# Nanobody edits against a Serratia lipoprotein

A loop phenylalanine, with an aromatic ring that can nestle against a nanobody's framework, is the most distinctive residue of this site on the membrane lipoprotein lipid attachment site-containing protein from Serratia.

Target: MRKIILAIVATAIFSGCTTGQLENQKPIFSSHSNKSPEKYTKCLAPKWQDINSTASVIETENGFRITTQGLGALSMATIEPDGAGGSNVNVYAVSRGFNNLWERDAKGCL

Starting nanobody: QVQLQESGGGLVQPGGSLRLSCAASGTPVSANLMGWYRQAPGKERELVASIYRSGRTDYAESVEGRFTISRDNVKNTLYLQMNSLKPEDTAMYYCRDDVLGSWGQGTQVTVSS

Co-folded model of the target and the binder:
């Protein structure tokens, strides 16, 4: 029983979340910015790198993603064109955290 | 595994000072955003101060100008210098690795005449 519980816990920790699994969750932060996707991403990426060095930017067909990693994805931002020169910003995280660390910088870059 | 151990709490008179320490193992204190939190009886745990990988700091409005967060990367230790202490600062104080979600067990600070 304890070995099975430990194996389940270790498997869950070891598996982590993929960015796809994070994207299927409700965002912890959603907002609009007048900055273009590129300009918004240039603001947010260094700030998340200052939280954790794994923060990296991926250009996508629909804009940009910023991800941070531990055993799996810890956080992700999607930054997509709003059709009028600005951006739709969504932030996802494994947990919101006690101090809203991912969300705080995302808000500051709006 | 990350382990955090707070120390330096105690009883102090209003207007006094304390320096809290958080000895870390399993991760450098410079690897992630680190923070000091506090929890008074019957209240929610609240952020007091943060230090980023770059050394940038942020403070709760209630402590700004009185408290200073810092770190020593050689000793792998996080600090909170608390000056001009008030009875409202009475709480259990915790350090935290805000990325990994790791907490210490806390150190009690009591400000009373």
């Amino acid at each position: 029983m304890r070995k099975i519980i430990l194996a389940i816990v270790a498997t869950a920790i070891f598996s982590g979340c993929t960015t796809g699994q994070l994207e299927n969750q409700k965002p912890i932060f959603s907002s609009h910015s007048n900055k273009s996707p590129e300009k918004y991403t240039k603001c947010l990426a260094p700030k998340w790198q200052d939280i954790n060095s794994t923060a990296s930017v991926i250009e996508t067909e629909n804009g940009f993603r910023i991800t941070t990693q531990g055993l799996g994805a810890l956080s992700m931002a999607t930054i997509e064109p709003d059709g009028a020169g600005g951006s739709n910003v969504n932030v996802y995280a494994v947990s919101r955290g006690f101090n809203n660390l991912w969300e705080r910088d995302a808000k500051g870059c709006l | 595994q990350v382990q955090l151990q707070e120390s330096g709490g105690g009883l102090v008179q209003p207007g006094g000072s304390l320096r809290l320490s958080c000895a870390a193992s399993g991760t450098p204190v410079s690897a992630n955003l680190m923070g000091w939190y506090r929890q008074a009886p019957g209240k929610e745990r609240e952020l007091v101060a943060s230090i980023y990988r770059s050394g940038r700091t942020d403070y709760a409005e209630s402590v700004e100008g009185r408290f200073t967060i810092s770190r020593d990367n050689v000793k792998n230790t996080l600090y909170l210098q608390m000056n001009s202490l008030k009875p409202e600062d009475t709480a259990m104080y915790y350090c935290r690795d805000d990325v990994l979600g790791s907490w210490g067990q806390g150190t009690q600070v009591t400000v009373s005449s």

The structures are computer models, and every shift in binding is a prediction, not a measurement. Numbering is sequential along each chain, with no antibody scheme applied.

That phenylalanine, target Phe98, starts against the binder's framework residues Tyr37, Arg45 and Trp103. Binder CDR1 and CDR2 meet the target's Gln49 to Ser53, where a helix runs into a loop, while CDR3 reaches target Ile51, Asn52 and Asn99. Each mutant is made from the running best and compared with it.

## 1. R96H and D98E

In CDR3, binder Arg96 grazes target Phe98, and binder Asp98 hydrogen bonds to target Asn99. Predicted binding is essentially unchanged, so the starting design stays. Histidine also just brushes the ring, and the longer glutamate gives up the hydrogen bond at little apparent cost.

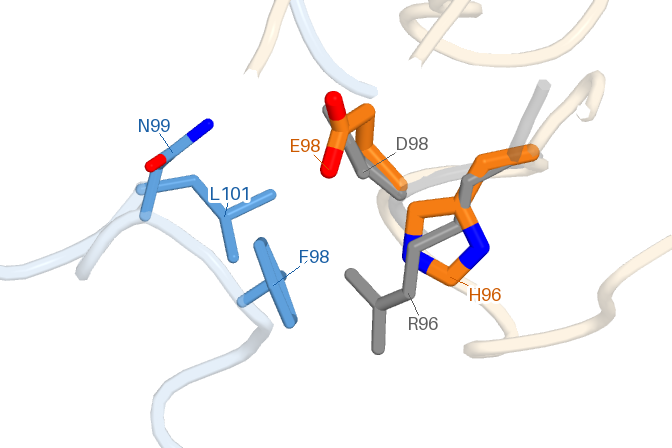
D98E and R96H beside target Phe98, Asn99 and Leu101, with old side chains gray, new ones orange and target residues blue. Throughout, dashed lines are the polar contacts of just the one model drawn; the text goes by what most predictions agree on, which may be fewer bonds.

## 2. L33A

Binder Leu33 in CDR1 rests against target Ile51 and Leu101 and shares a backbone hydrogen bond with the isoleucine. The mutant is about as good a predicted binder and is not kept. Alanine preserves both interactions with Ile51 but loses Leu101. Binder Asp98 trades its bond to target Asn99 for contact with that leucine, and binder Asp58 gains a salt bridge to target Arg104, which may compensate.

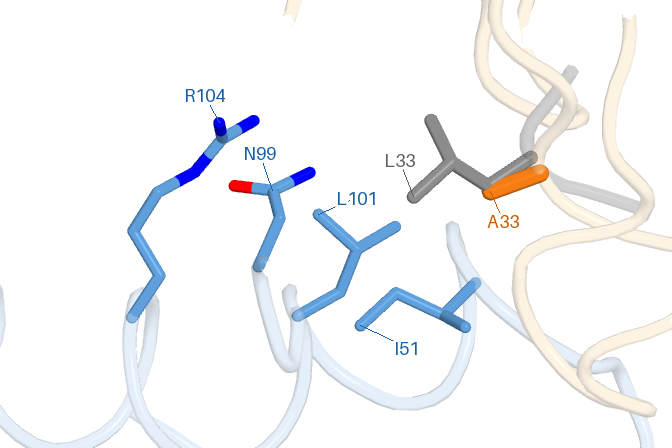
L33A with target Ile51, Asn99, Leu101 and Arg104.

## 3. L33T, Y52S and D98F

Binder Leu33 covers target Ile51 and Leu101, binder Tyr52 in CDR2 lies on target Asp50 and Ile51 and hydrogen bonds to Arg104, and binder Asp98 bonds to target Asn99. Predicted binding is far weaker, and the edits are dropped. The mutant cannot be placed reliably. Shrinking both side chains over target Ile51 may strip too much hydrophobic cover, though the new phenylalanine could also be responsible.

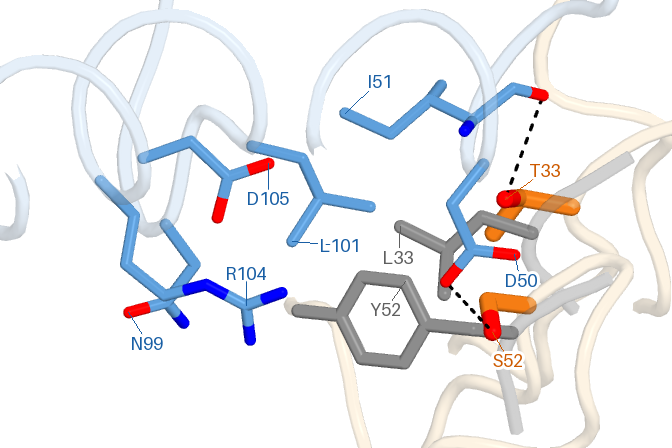
L33T and Y52S near target Asp50, Ile51, Leu101 and Arg104.

## 4. S50G, Y52I and S54T

In CDR2, binder Ser50 skims target Arg104, binder Tyr52 contacts target Asp50, Ile51 and Arg104, and binder Ser54 hydrogen bonds to target Asp50. This mutant is a poorer predicted binder and is set aside. The pose shifts: isoleucine reaches target Leu101, threonine touches Asp50 without hydrogen bonding, and CDR1 loses its bonds to target Ile51 and Asn52. New contacts, including some to target Phe98, apparently cannot replace that polar network.

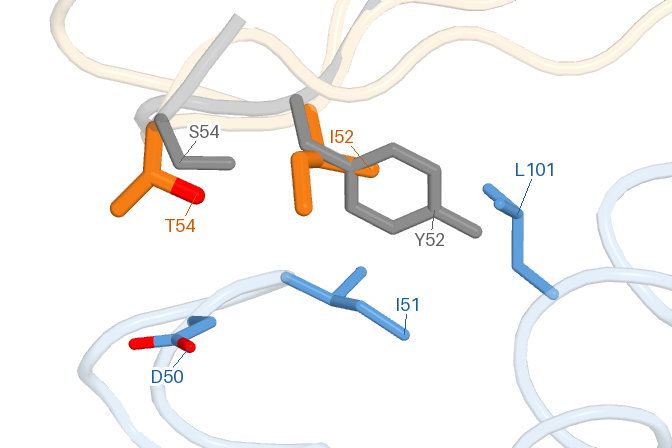
Y52I and S54T with target Asp50, Ile51 and Leu101, the old binder laid onto the new pose.

## 5. R53A and R96H

Binder Arg53 in CDR2 stretches along target Asp50 to Ser53, hydrogen bonding to Asp50 and the backbone of Gln49, while binder Arg96 grazes target Phe98. Predicted binding is stronger, and this becomes the running best.

Alanine retains the backbone pairing with target Asp50, and histidine settles against target Phe98. Binder Ala31 gains a backbone bond to target Ser53 and binder Val99 reaches target Trp102, although some contacts elsewhere lapse. Removing a long side chain may let the backbones fit more closely, but neither edit is tested alone.

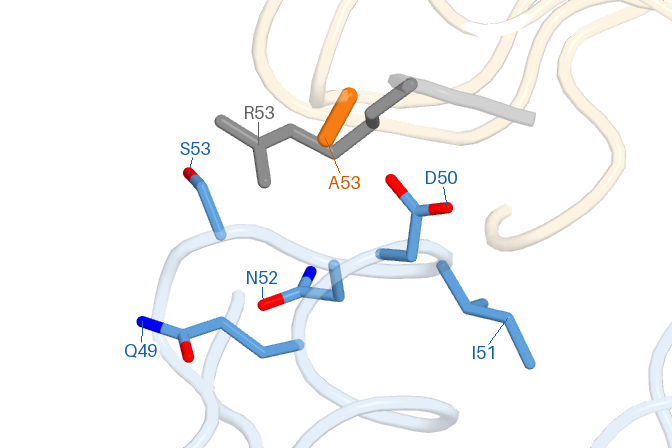
R53A along target Gln49, Asp50, Ile51, Asn52 and Ser53.

## 6. A31G and Y52F

Binder Ala31 in CDR1 pairs its backbone with target Ser53, and binder Tyr52 now leans only on target Asp50. The prediction hardly moves, and the running best stands. Glycine and phenylalanine reproduce those contacts, suggesting that neither the methyl group nor the hydroxyl is essential here.

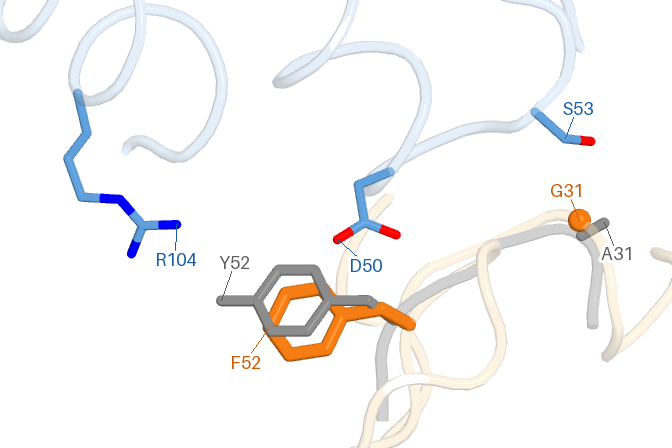
A31G and Y52F with target Asp50, Ser53 and Arg104.

## 7. Y52W and R56S

Both CDR2 residues face target Asp50, binder Tyr52 with its ring and binder Arg56 through a salt bridge. Predicted binding weakens, so neither edit is retained. Tryptophan reaches target Ile51, but binder Leu33 loses its side-chain contact there, and serine makes no lasting contact. The missing charge pair and crowding by the larger ring are both plausible causes.

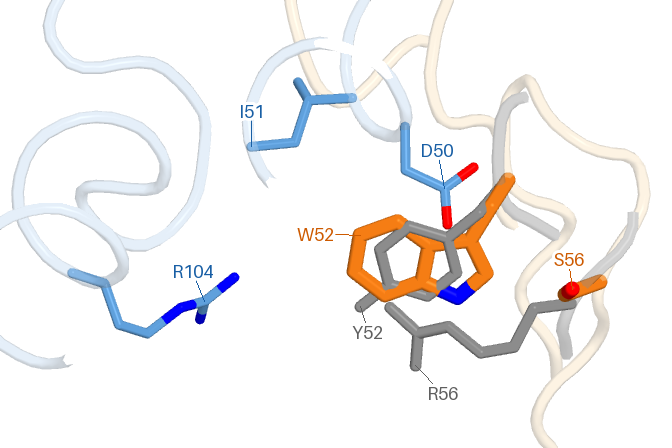
Y52W and R56S near target Asp50, Ile51 and Arg104.

## 8. N32L and Y52L

Binder Asn32 in CDR1 hydrogen bonds to target Asn52, and binder Tyr52 lies against target Asp50. The result is a much poorer predicted binder, which is discarded. No dependable pose emerges. A leucine side chain cannot supply the asparagine's hydrogen bond or the tyrosine's flat face, and either loss might matter.

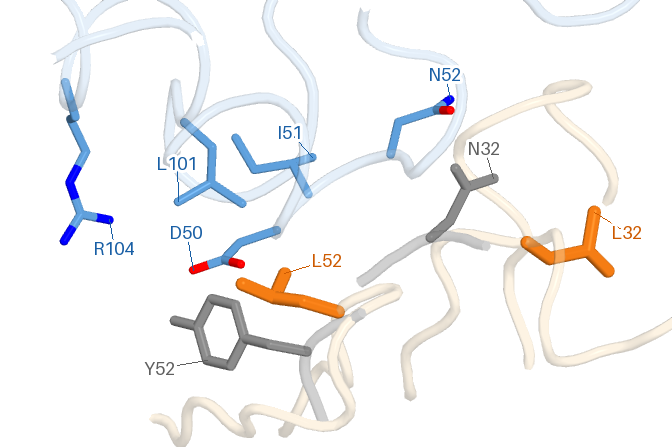
Y52L and N32L among target Asp50, Ile51 and Asn52.

## 9. A31T and S54Y

Binder Ala31 bonds to the backbone of target Ser53, and binder Ser54 hydrogen bonds to target Asp50. Predicted binding stays level, leaving the running best in place. Threonine keeps the backbone bond. Tyrosine abandons target Asp50 and lies against Gln49, perhaps an even exchange of hydrogen bonding for buried surface.

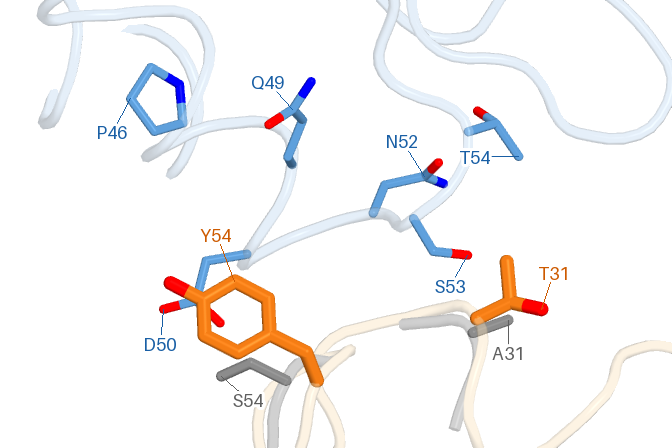
A31T and S54Y with target Gln49, Asp50, Ser53 and Thr54.

## 10. V99Y

Binder Val99 in CDR3 sits against the hydrophobic target residues Ile51 and Trp102. With tyrosine it is a poorer predicted binder, and valine stays. The ring keeps both partners, adds target Asn52, Thr68 and Leu74, and hydrogen bonds to the backbone of target Gln69. These gains do not explain the decline, though the bulkier residue may fit only with strain.

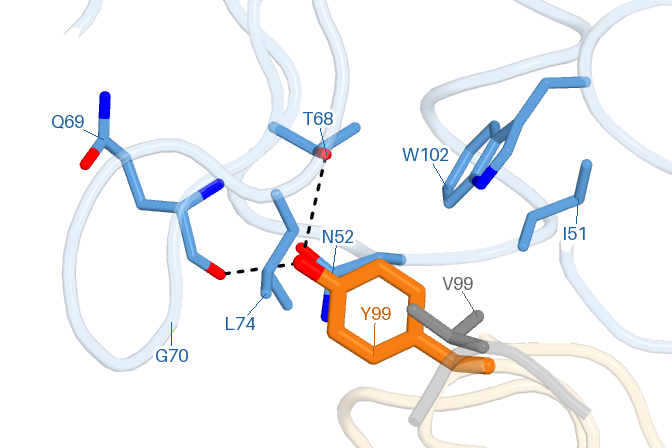
V99Y among target Ile51, Asn52, Thr68, Gln69, Leu74 and Trp102.

## 11. A31Q

Binder Ala31 holds target Ser53 through its backbone alone. Glutamine makes a better predicted binder and enters the running best. The backbone bond persists, and the side chain now lies against target Thr54. Extra reach onto this polar loop is the likely benefit, since glycine and threonine added no such contact.

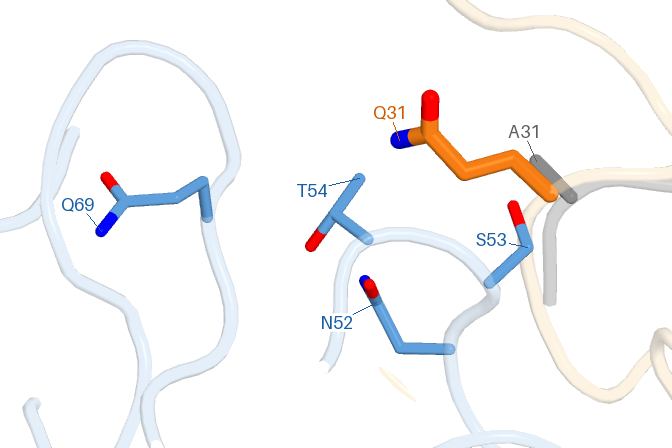
A31Q beside target Asn52, Ser53, Thr54 and Gln69.

## 12. D58N, D98E and L100Y

Binder Asp58 in CDR2 has no stable partner. In CDR3, binder Asp98 now nestles against target Phe98 with a backbone hydrogen bond, and binder Leu100 touches target Leu74. Predicted binding is weaker, and the mutant is rejected. Asparagine remains unengaged and tyrosine keeps target Leu74, but glutamate only skims target Gly97, Phe98 and Leu101. The lost backbone pairing may be the cost.

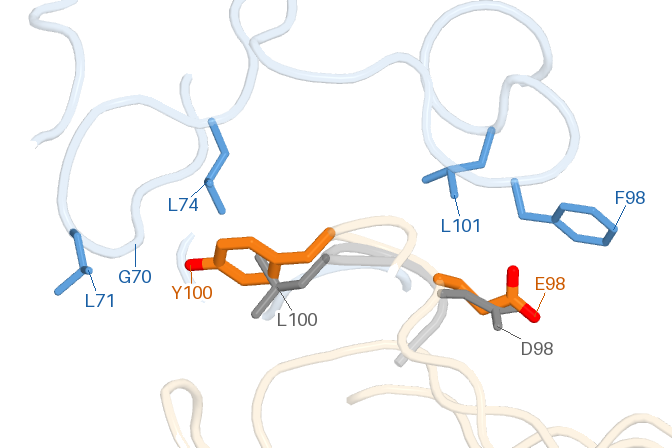
D98E and L100Y near target Leu74, Phe98 and Leu101.

## 13. D98E and L100Y

The same CDR3 edits come without D58N, replacing the binder's aspartate at target Phe98 and its leucine at target Leu74. This too is a poorer predicted binder and is not kept, so D58N is not needed for the decline. Glutamate again loses the backbone bond, and binder Gln31 leaves target Thr54. D98E was tolerated in the first mutant, when that backbone bond had yet to form, so its effect may depend on context.

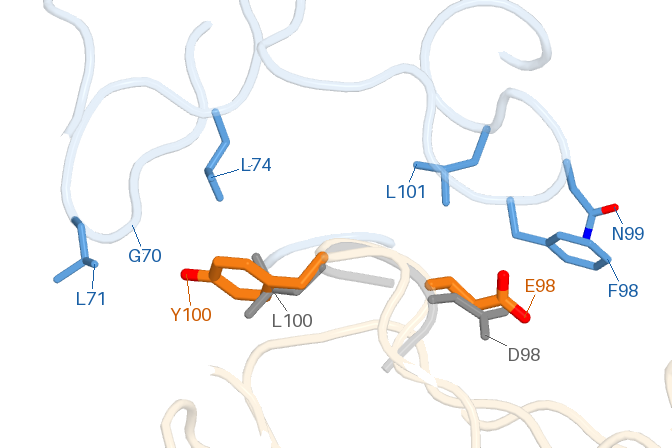
D98E and L100Y with target Leu74, Phe98, Asn99 and Leu101.

## 14. N32D and H96D

Binder Asn32 hydrogen bonds to target Asn52, and binder His96 lies against target Phe98. Predicted binding falls, and the running best is unchanged. The aspartate at binder position 32 keeps its hydrogen bond, while the one at 96 makes no persistent contact. Swapping a ring for a carboxylate beside phenylalanine seems the likelier problem, though the edits are not separated.

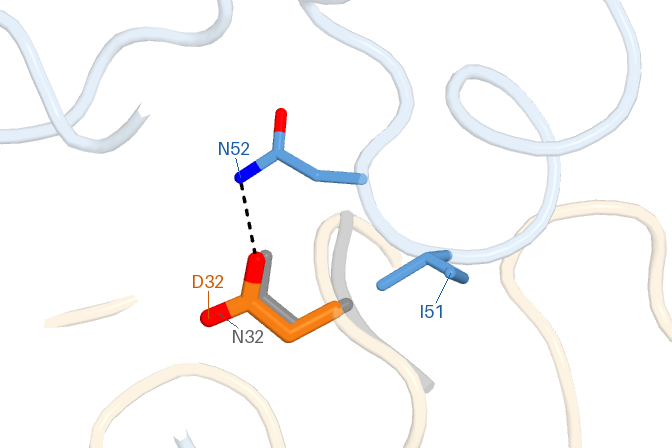
N32D beside target Ile51 and Asn52.

## 15. N32W, Y52R and S54G

Binder Asn32 bonds to target Asn52, while binder Tyr52 and Ser54 meet target Asp50 by ring contact and hydrogen bonding, respectively. The mutant is a far poorer predicted binder and goes no further. Its placement is too uncertain to read contacts from. A bulky tryptophan, a new charge and a lost hydroxyl may together disrupt the fit along this stretch.

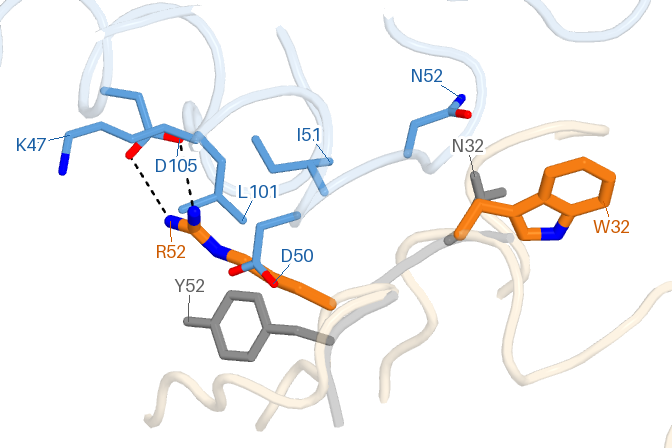
Y52R and N32W near target Lys47, Asp50, Ile51 and Asn52.

## 16. L100I

Binder Leu100 makes a hydrophobic contact with target Leu74, on a strand. Predicted binding is much the same, and leucine is retained. Isoleucine makes the same contact, so the exact branching appears unimportant.

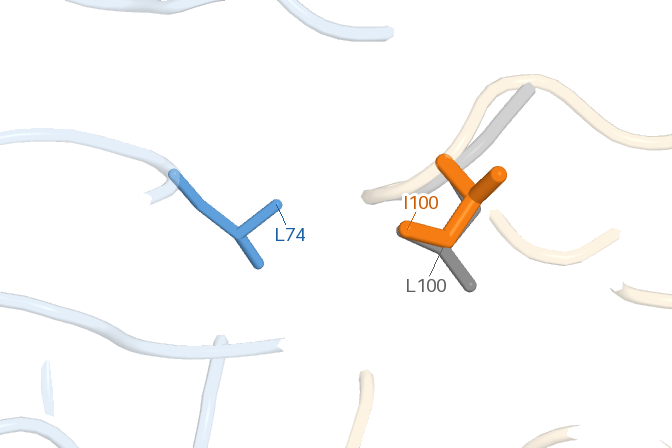
L100I against target Leu74.

## 17. L33F, D58N and L100Y

Binder Leu33 touches target Ile51 and pairs with its backbone, binder Asp58 is unengaged, and binder Leu100 meets target Leu74. Predicted binding strengthens, and all three edits join the running best.

Phenylalanine spans target Ile51 and Leu101, tyrosine stays on target Leu74, and asparagine still has no partner. Binder Tyr37 regains a hydrogen bond to target Asn99, and binder His96 gains one to the backbone of target Phe98. Binder Asp98 moves from target Phe98 toward Gly97, and binder Gln31 leaves target Thr54. Fuller hydrophobic cover from L33F is an attractive explanation, but no mutant isolates it.

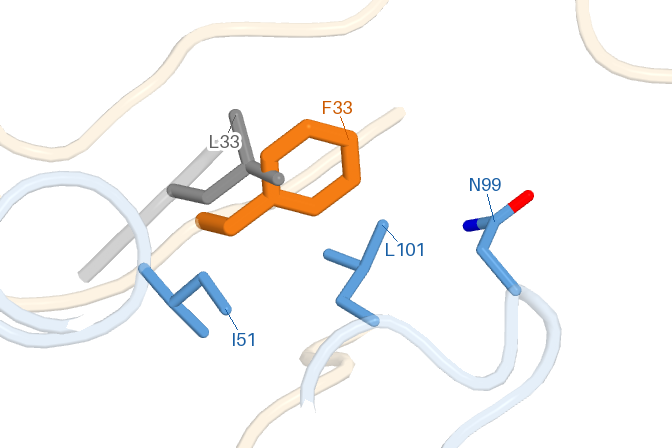
L33F with target Ile51, Asn99 and Leu101.

## 18. Y52F and H96Y

Binder Tyr52 rests on target Asp50, and binder His96 contacts the ring and backbone of target Phe98. Predicted binding is much weaker, so both edits are dropped. The new residues keep those interactions, leaving the decline unexplained by contacts. Y52F was tolerated alongside A31G, which casts suspicion on H96Y, although the background has since changed.

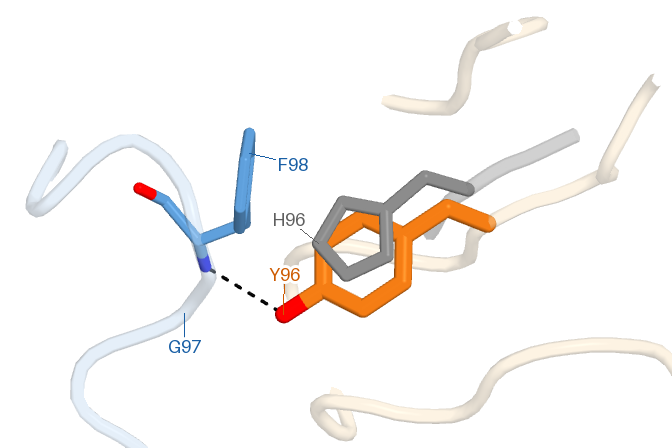
H96Y beside target Gly97 and Phe98.

## The best design

The best overall is mutant 17, carrying A31Q, L33F, R53A, D58N, R96H and L100Y. It is a far better predicted binder than the start, with a confidently modelled interface.

Final nanobody: QVQLQESGGGLVQPGGSLRLSCAASGTPVSQNFMGWYRQAPGKERELVASIYASGRTNYAESVEGRFTISRDNVKNTLYLQMNSLKPEDTAMYYCHDDVYGSWGQGTQVTVSS

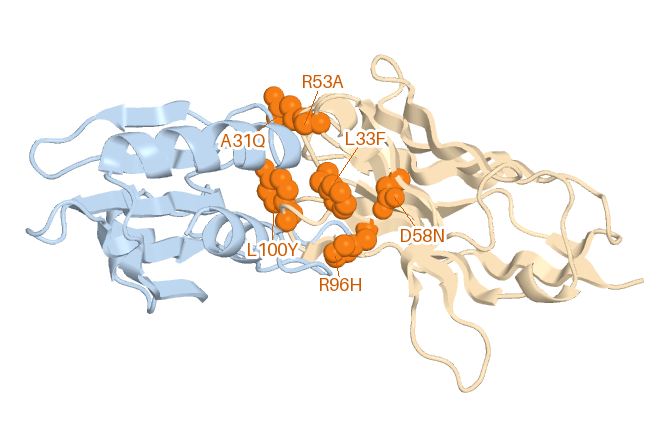
The final complex, with the target pale blue, the binder pale orange and side chains that differ from the start as orange spheres.

## What this target wants

The predictions favor backbone pairing from binder positions 31, 33 and 53 to target Ser53, Ile51 and Asp50. Glutamine suits binder position 31, and alanine suffices at 53. Around target Asp50, they favor the binder's Tyr52 ring and Arg56 salt bridge, with some freedom at Ser54. Target Asn52 is served by a small hydrogen-bonding side chain at binder position 32.

The hydrophobic surface of target Ile51, Leu74, Leu101 and Trp102 is best matched in these models by binder Phe33, a compact Val99 and a hydrophobic or aromatic residue at 100. Target Phe98 sits among binder Tyr37, His96 and Trp103, while binder Tyr37 and Asp98 hydrogen bond to target Asn99.

The predictions disfavor tyrosine at binder position 99, despite its extra contacts. With less certainty, because the edits came in groups, they also argue against bulky hydrophobic residues at binder position 32, nonaromatic residues at 52, removing Arg56, aspartate or tyrosine at 96, and lengthening Asp98 once it pairs with the target's backbone.